The target is the DUF4219 domain-containing protein from Austropuccinia psidii MF-1.

Target sequence (possibly a single domain of the protein): MNNNDQSNGLQKIIPILTDNNYLEWKLRMIIFLKQRRLYQYCLKQCVPGDGETQTPAVEAKVVDANVEACGIITNFLDSRMFSALITSEEITQNSFLLWNKVNERFASSLFNSKA

Starting nanobody, numbered sequentially along the chain: QVQLQESGGGLVQAGGSLRLSCAASGSISNIVAMGWYRQAPGKEREFVAGIYKAFGIRYADSVKGRFTISRDNAKNTVYLQMNSLKPEDTAVYYCAVRQLGYDDPPGYFYSTYAYWGQGTQVTVSS

The predicted pose of the binder on its target:
Amino acid sequence: MNNNDQSNGLQKIIPILTDNNYLEWKLRMIIFLKQRRLYQYCLKQCVPGDGETQTPAVEAKVVDANVEACGIITNFLDSRMFSALITSEEITQNSFLLWNKVNERFASSLFNSKA
Amino acid sequence: QVQLQESGGGLVQAGGSLRLSCAASGSISNIVAMGWYRQAPGKEREFVAGIYKAFGIRYADSVKGRFTISRDNAKNTVYLQMNSLKPEDTAVYYCAVRQLGYDDPPGYFYSTYAYWGQGTQVTVSS
């Protein structure tokens, strides 16, 4: 189909993450990641070899999803935020780790509980 | 543009051991994973073990406790120590390397490529 007039374009929905818009950024990022079936990789460490079919295609899916989710998340960080959050190569390849690092930066007001 | 050279396969009796080696060369920057797959006659290629920059060492359930993957970063070489071999381990074993798809602009890593070795036959006689 040649019609690409979707009203849900990436730049129209997700703002660049700042100190003042975390909750809006997070909600819109979750919605977008869910639409791409990537959000599950942010919620739990999904690793090759866990619990099922072990073909190269299944392994590639896990690896590629982590890389893609990280690429998406980082596209909505400005240079200052990128530098603060992306402290190793591992973080750009592990969406669970990156997502937790973003949330931890902005969730320090959560009770500091042992939750 | 990654070249992989496998060695160490052969014929061994059940209960025996073999050690496979795979040396990577060429354009080896941005390697995110190195590992081993195997393919028995009439079956699909299956994951055996891998070392992932982001996930550490992973094993298929069928080989846990018997196989050990390791690497020598100085030589860009990955090894598979296979102990307590069974006839069902008989297969062609392939080394694979997974590399990020883009190395040009920062922040444009959207997918990975896999490069494969030629395969080495492991035959376990009963």

All structures and binding effects described here were computed, and none was measured.

## Round 1: F55W/G101V

The nanobody carrying F55W/G101V was predicted to bind better than the starting design. In CDR2, Phe55 had rested against the target's Gln45, Val47, Pro48, Asn66 and Asn94. Trp55 gave up Asn94, formed a hydrogen bond to Gln45 and also reached the helix residues Val62 and Val63. The larger indole ring plausibly covered more of the hydrophobic surface between the target's loop and helix.

Position 101 in CDR3 had no lasting contact as either glycine or valine. The contacts therefore pointed to Trp55, although the mutations were not tested separately. Both were kept in the new parent.

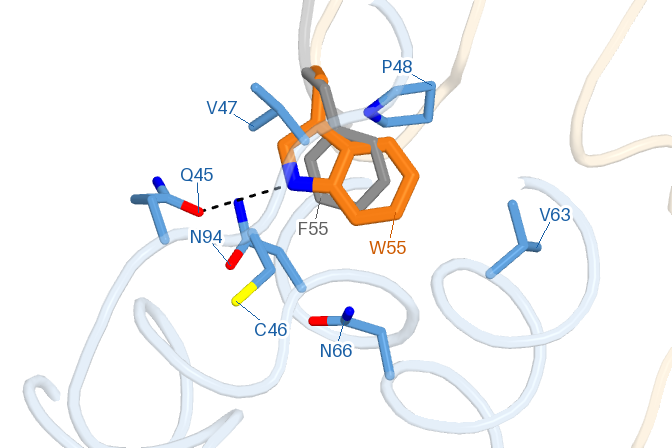
F55W beside the target's Gln45, Val47, Pro48, Val63 and Asn66, with the old side chain in gray, the new one in orange and target residues in blue. Throughout, dashed lines are the polar contacts of just the one model drawn; the text follows the consensus of the predictions, so the two can differ.

## Round 2: R98Y

With R98Y, computed binding went down sharply. The parent's Arg98, in CDR3, lay along the target's Ala60 and Val63, whereas Tyr98 touched only Ala60. The mutation also removed a positive charge near the target's Glu59, with which Arg98 had formed a salt bridge in the starting design. A rigid, neutral ring was probably a poor substitute for a long, flexible cation on this acidic helix. The parent stayed as it was.

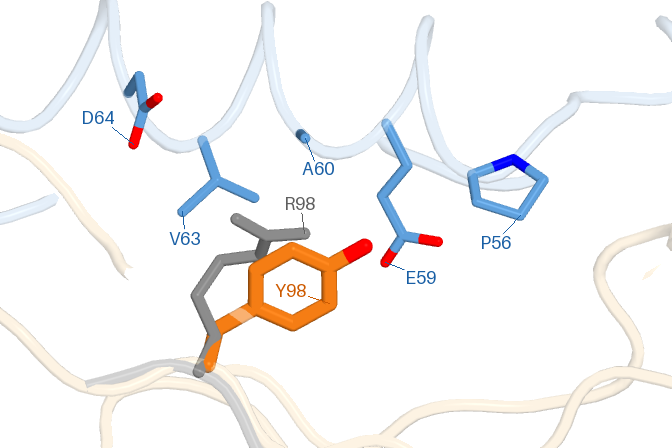
R98Y with the target's Pro56, Glu59, Ala60, Val63 and Asp64.

## Round 3: V32I/Y108F

V32I/Y108F left predicted binding about the same. In CDR1, Ile32 leaned on the target's Gln93 just as Val32 had. In CDR3, Tyr108 had only grazed the target's Gly71, Ile72 and Asn75, while Phe108 settled against Gln11, Asn75 and Phe76. That closer contact brought no evident net benefit, and neither mutation was retained.

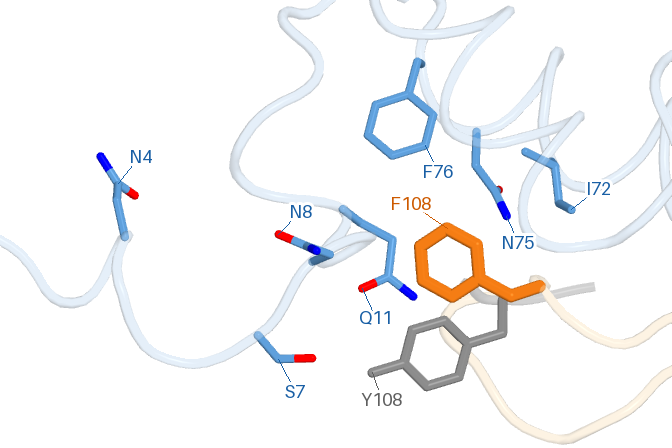
Y108F among target residues including Gln11, Ile72, Asn75 and Phe76.

## Round 4: Y59I/F109R

The predicted effect of Y59I/F109R was essentially neutral. Position 59 in CDR2 brushed the target's Gly49 with either side chain. In CDR3, Phe109 had made a hydrophobic contact with the target's Ile72, and Arg109 instead brought a positive charge close to the target's Arg36. Such an exchange would normally be unfavorable, so its apparent tolerance suggested that this part of the loop contributed little. The parent was unchanged.

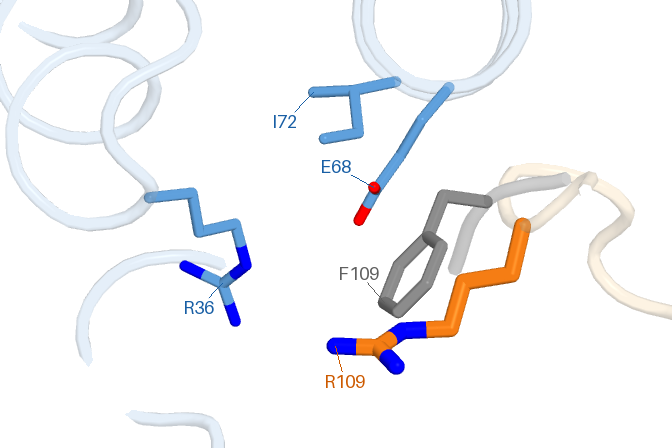
F109R with the target's Arg36, Glu68 and Ile72.

## Round 5: F109Y/T112S

The CDR3 pair F109Y/T112S was predicted to boost binding. Tyr109 lost the phenylalanine's contact with the target's Ile72 and only skimmed Glu68. Ser112 hydrogen-bonded to the target's Asp64 through both backbone and side chain, as Thr112 had.

Other contacts shifted too. The binder's Arg98 gained a hydrogen bond to the backbone of the target's Pro56 and came to lie against Glu59. In the framework, Tyr37 picked up the target's Thr55, while Arg45 lost Pro56. A small resettling on the helix might have accounted for the gain, but it could not be assigned to either mutation. Both were carried forward.

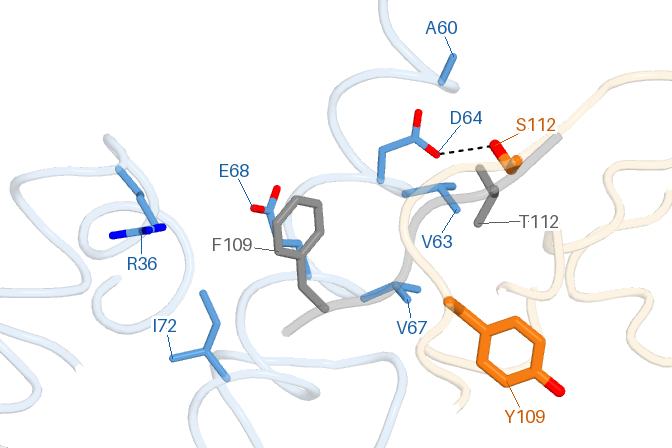
T112S and F109Y with target residues including Arg36, Asp64, Glu68 and Ile72.

## Round 6: Y52W/S111V

Computed binding went down with Y52W/S111V. In CDR2, Trp52 reproduced the tyrosine's contacts, lying against the target's Pro48 and Glu59 and donating a hydrogen bond to Glu59. In CDR3, Val111 lost the faint contact that Ser111 had with the target's Asp64.

The binder's Arg98 also lost its hydrogen bond to the backbone of the target's Pro56. The bulkier ring may have disturbed the fit nearby, though a contribution from Val111 could not be excluded. The pair was discarded.

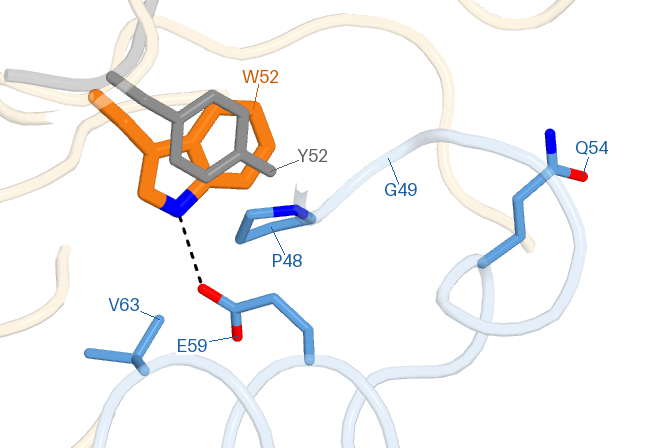
Y52W with the target's Pro48, Gly49, Gln54, Glu59 and Val63.

## Round 7: Y52T/W55I

The Y52T/W55I variant was predicted to bind far more weakly, and it could not be placed reliably on the target. In the parent, Tyr52 engaged the target's Pro48 and Glu59, while Trp55 spanned Gln45, Val47, Pro48, Val62, Val63 and Asn66. Replacing both CDR2 rings with short, branched side chains presumably left much of this surface uncovered and put Glu59 beyond hydrogen-bonding reach of position 52. The parent kept both aromatics.

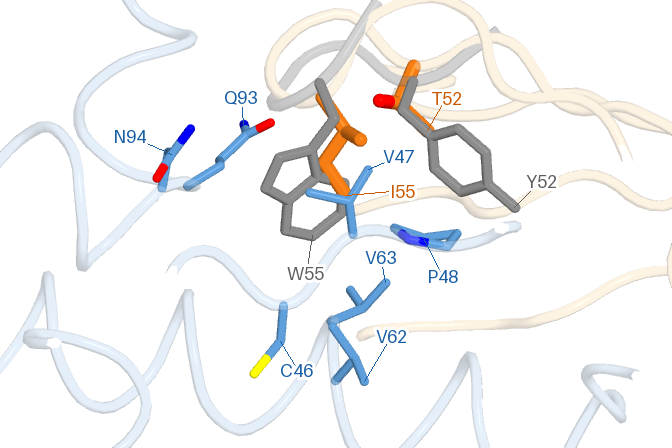
W55I and Y52T, with the variant laid onto the parent's pose, near the target's Val47, Pro48, Val62 and Val63.

## Round 8: D103S

D103S made no appreciable difference to predicted binding. Neither aspartate nor serine at this CDR3 position had a persistent contact with the target, so the lost charge probably mattered little. The framework's Tyr37 gained some packing against the target's Glu59, without evident benefit. The mutation was not adopted.

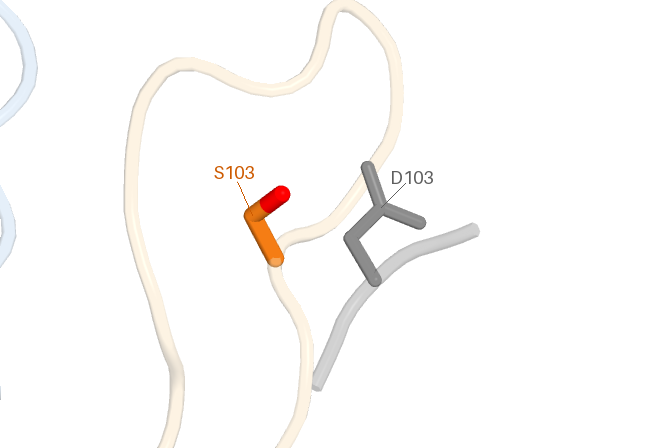
D103S, with no target residue near enough to be drawn.

## Round 9: P105S

With P105S alone, the nanobody was predicted to bind more tightly. The contacts did not explain this, since neither Pro105 nor Ser105 steadily touched the target. Replacing proline frees the backbone, which might have let CDR3 settle more comfortably, but that remained a conjecture. This variant became the parent.

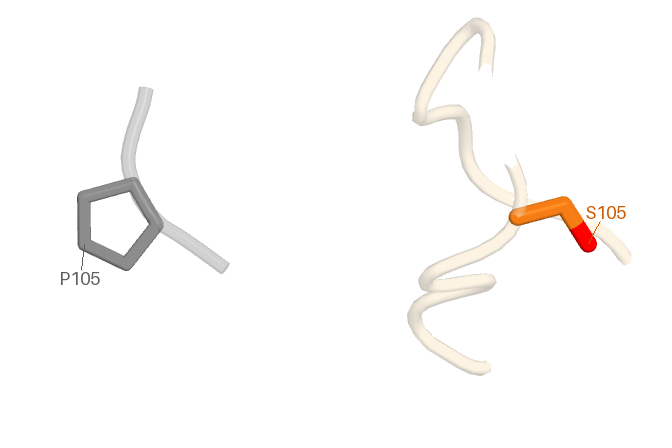
P105S, with the old binder laid onto the new pose and no target residue near enough to be drawn.

## Round 10: W55F/R98L

For W55F/R98L, the predicted effect was strongly negative, and no dependable binding arrangement emerged. The parent's Arg98 formed a salt bridge with the target's Glu59, hydrogen-bonded to the backbone of Pro56 and lay along Ala60 and Val63. Leucine could offer hydrophobic contact but neither polar interaction.

Phe55 also shrank the ring that covered the target's Val47, Pro48, Val62 and Val63. Because the starting design had accommodated phenylalanine there, losing the arginine seemed the likelier main cause. Neither mutation was kept.

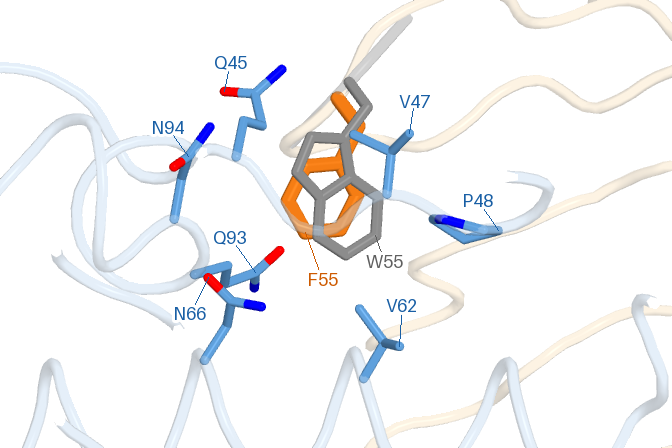
W55F with target residues including Val47, Pro48, Val62 and Asn66.

## Round 11: Y52R/S111F

Y52R/S111F was predicted to diminish binding greatly, leaving the position of the nanobody uncertain. The parent's Tyr52 rested on the target's Pro48 and hydrogen-bonded to Gln54 and Glu59. Arginine might seem a good partner for Glu59, but it lacks the aromatic ring that suits a proline. Phe111, meanwhile, added considerable bulk where a serine had just reached the target's Asp64. Either change could have been responsible, and the parent was retained.

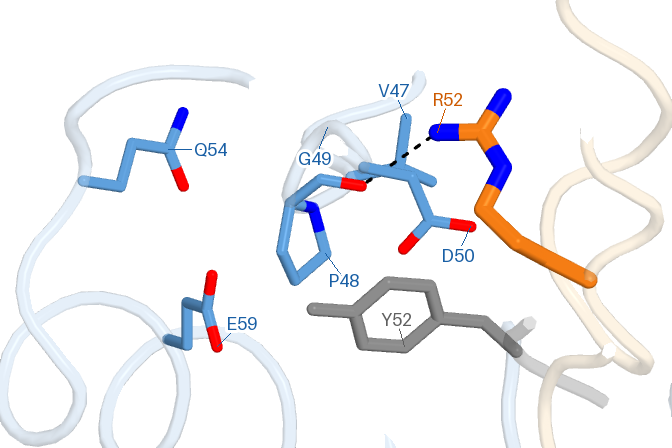
Y52R with target residues including Pro48, Asp50, Gln54 and Glu59.

## Round 12: R58F/R98W

Computed binding fell steeply with R58F/R98W, and the modelled complex was too uncertain to interpret. In the parent, Arg58 of CDR2 lay against the target's Val47, while Arg98 held Glu59 and the backbone of Pro56. The pair removed positive charge facing an acidic surface and introduced rigid rings. The result matched the earlier replacements of Arg98, but the share due to Phe58 was unknown. Both mutations were dropped.

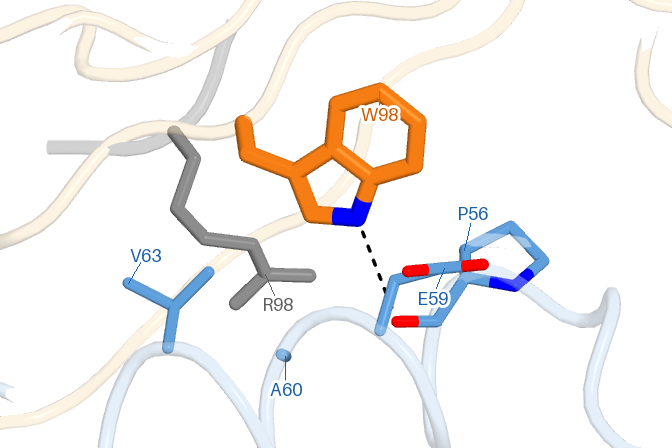
R98W with the target's Pro56, Glu59, Ala60 and Val63.

## Round 13: K53L/W55F

The CDR2 variant K53L/W55F was predicted to bind worse. Leu53 touched the target's Glu89 and Gln93 but could not replace the salt bridge from Lys53 to Glu89. Phe55 kept the target's Val47, Pro48, Val62 and Asn66 and lost Val63. Elsewhere, the binder's Tyr37 lost its hydrogen bond to the target's Glu59, while Arg58 gained one to the backbone of Pro48.

Both mutations plausibly contributed, and the parent stood. The milder decline than in round 10, which shared W55F, supported the inference that R98L had been costly.

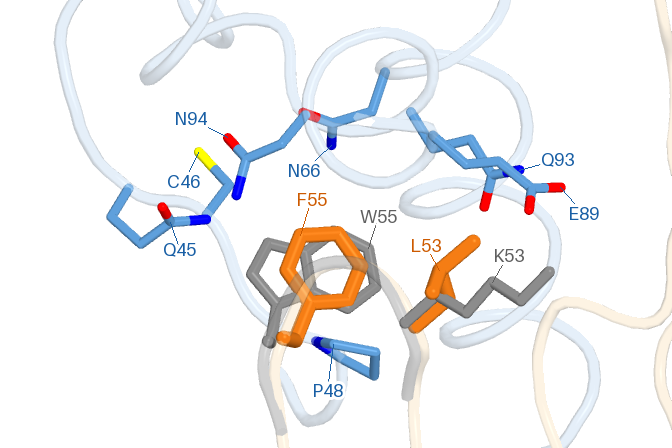
W55F and K53L with target residues including Pro48, Asn66, Glu89 and Gln93.

## Round 14: L100W/S112Y

With L100W/S112Y, the nanobody was predicted to bind much worse, and no trustworthy complex was obtained. The parent's Leu100 met the target's Val67, and its Ser112 sat close enough to Asp64 to bond through both backbone and hydroxyl. Large aromatics at these CDR3 positions probably crowded the helix, although their separate effects were not resolved. The variant was set aside.

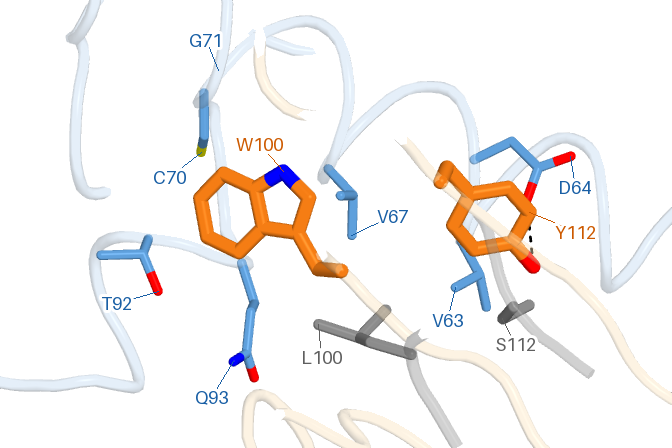
L100W and S112Y with target residues including Val63, Asp64, Val67 and Gln93.

## Round 15: S112E

S112E had a large negative predicted effect, and the variant found no well-defined position on the target. Ser112 had hydrogen-bonded to the target's Asp64. Glutamate removed the donor hydroxyl and put a longer, negatively charged side chain beside that carboxylate, making repulsion and crowding likely explanations. The parent kept its serine.

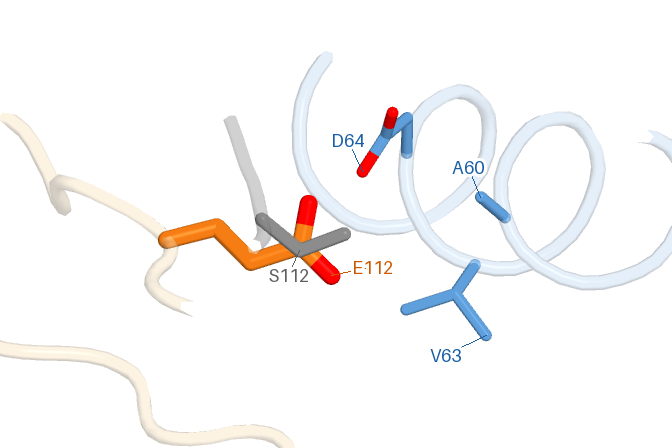
S112E with the target's Ala60, Val63 and Asp64.

## Overall result

The best design was the parent established in round 9, carrying F55W/G101V/P105S/F109Y/T112S. It was predicted to bind far better than the starting nanobody, and its interface was modelled with confidence.

Final sequence: QVQLQESGGGLVQAGGSLRLSCAASGSISNIVAMGWYRQAPGKEREFVAGIYKAWGIRYADSVKGRFTISRDNAKNTVYLQMNSLKPEDTAVYYCAVRQLVYDDSPGYYYSSYAYWGQGTQVTVSS

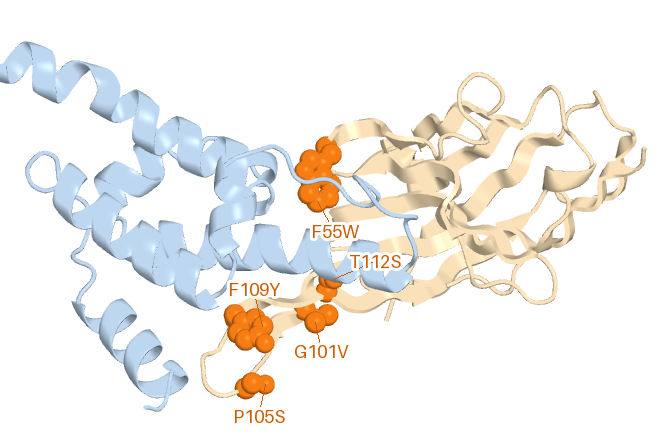
The final complex, with the target in pale blue, the binder in pale orange and side chains that differ from the start as orange spheres.

## What the target wants from a binder

The predictions favored a binder that gripped the target's helix from Pro56 to Val67 and the neighboring loop at Val47 and Pro48. The clearest preferences, each backed by a single mutation, were for arginine at binder position 98, facing the target's Glu59, and a small hydroxyl side chain at 112, facing Asp64.

Evidence from paired mutations favored tryptophan at binder position 55 over the hydrophobic patch, tyrosine at 52 between the target's Pro48 and Glu59, and lysine at 53 opposite Glu89. The binder's Leu100 covered the target's Val67, and its framework residues Tyr37, Phe47 and Trp116 supported the stretch from Gln54 to Glu59.

The predictions argued against replacing Arg98 with aromatic or aliphatic residues, putting an acid beside the target's Asp64, shrinking the CDR2 aromatics, or adding bulk at binder positions 100 and 112 together. Positions 32, 59, 103, 108 and 109 appeared tolerant of the changes tried, and serine was preferred to proline at 105 despite making no steady contact.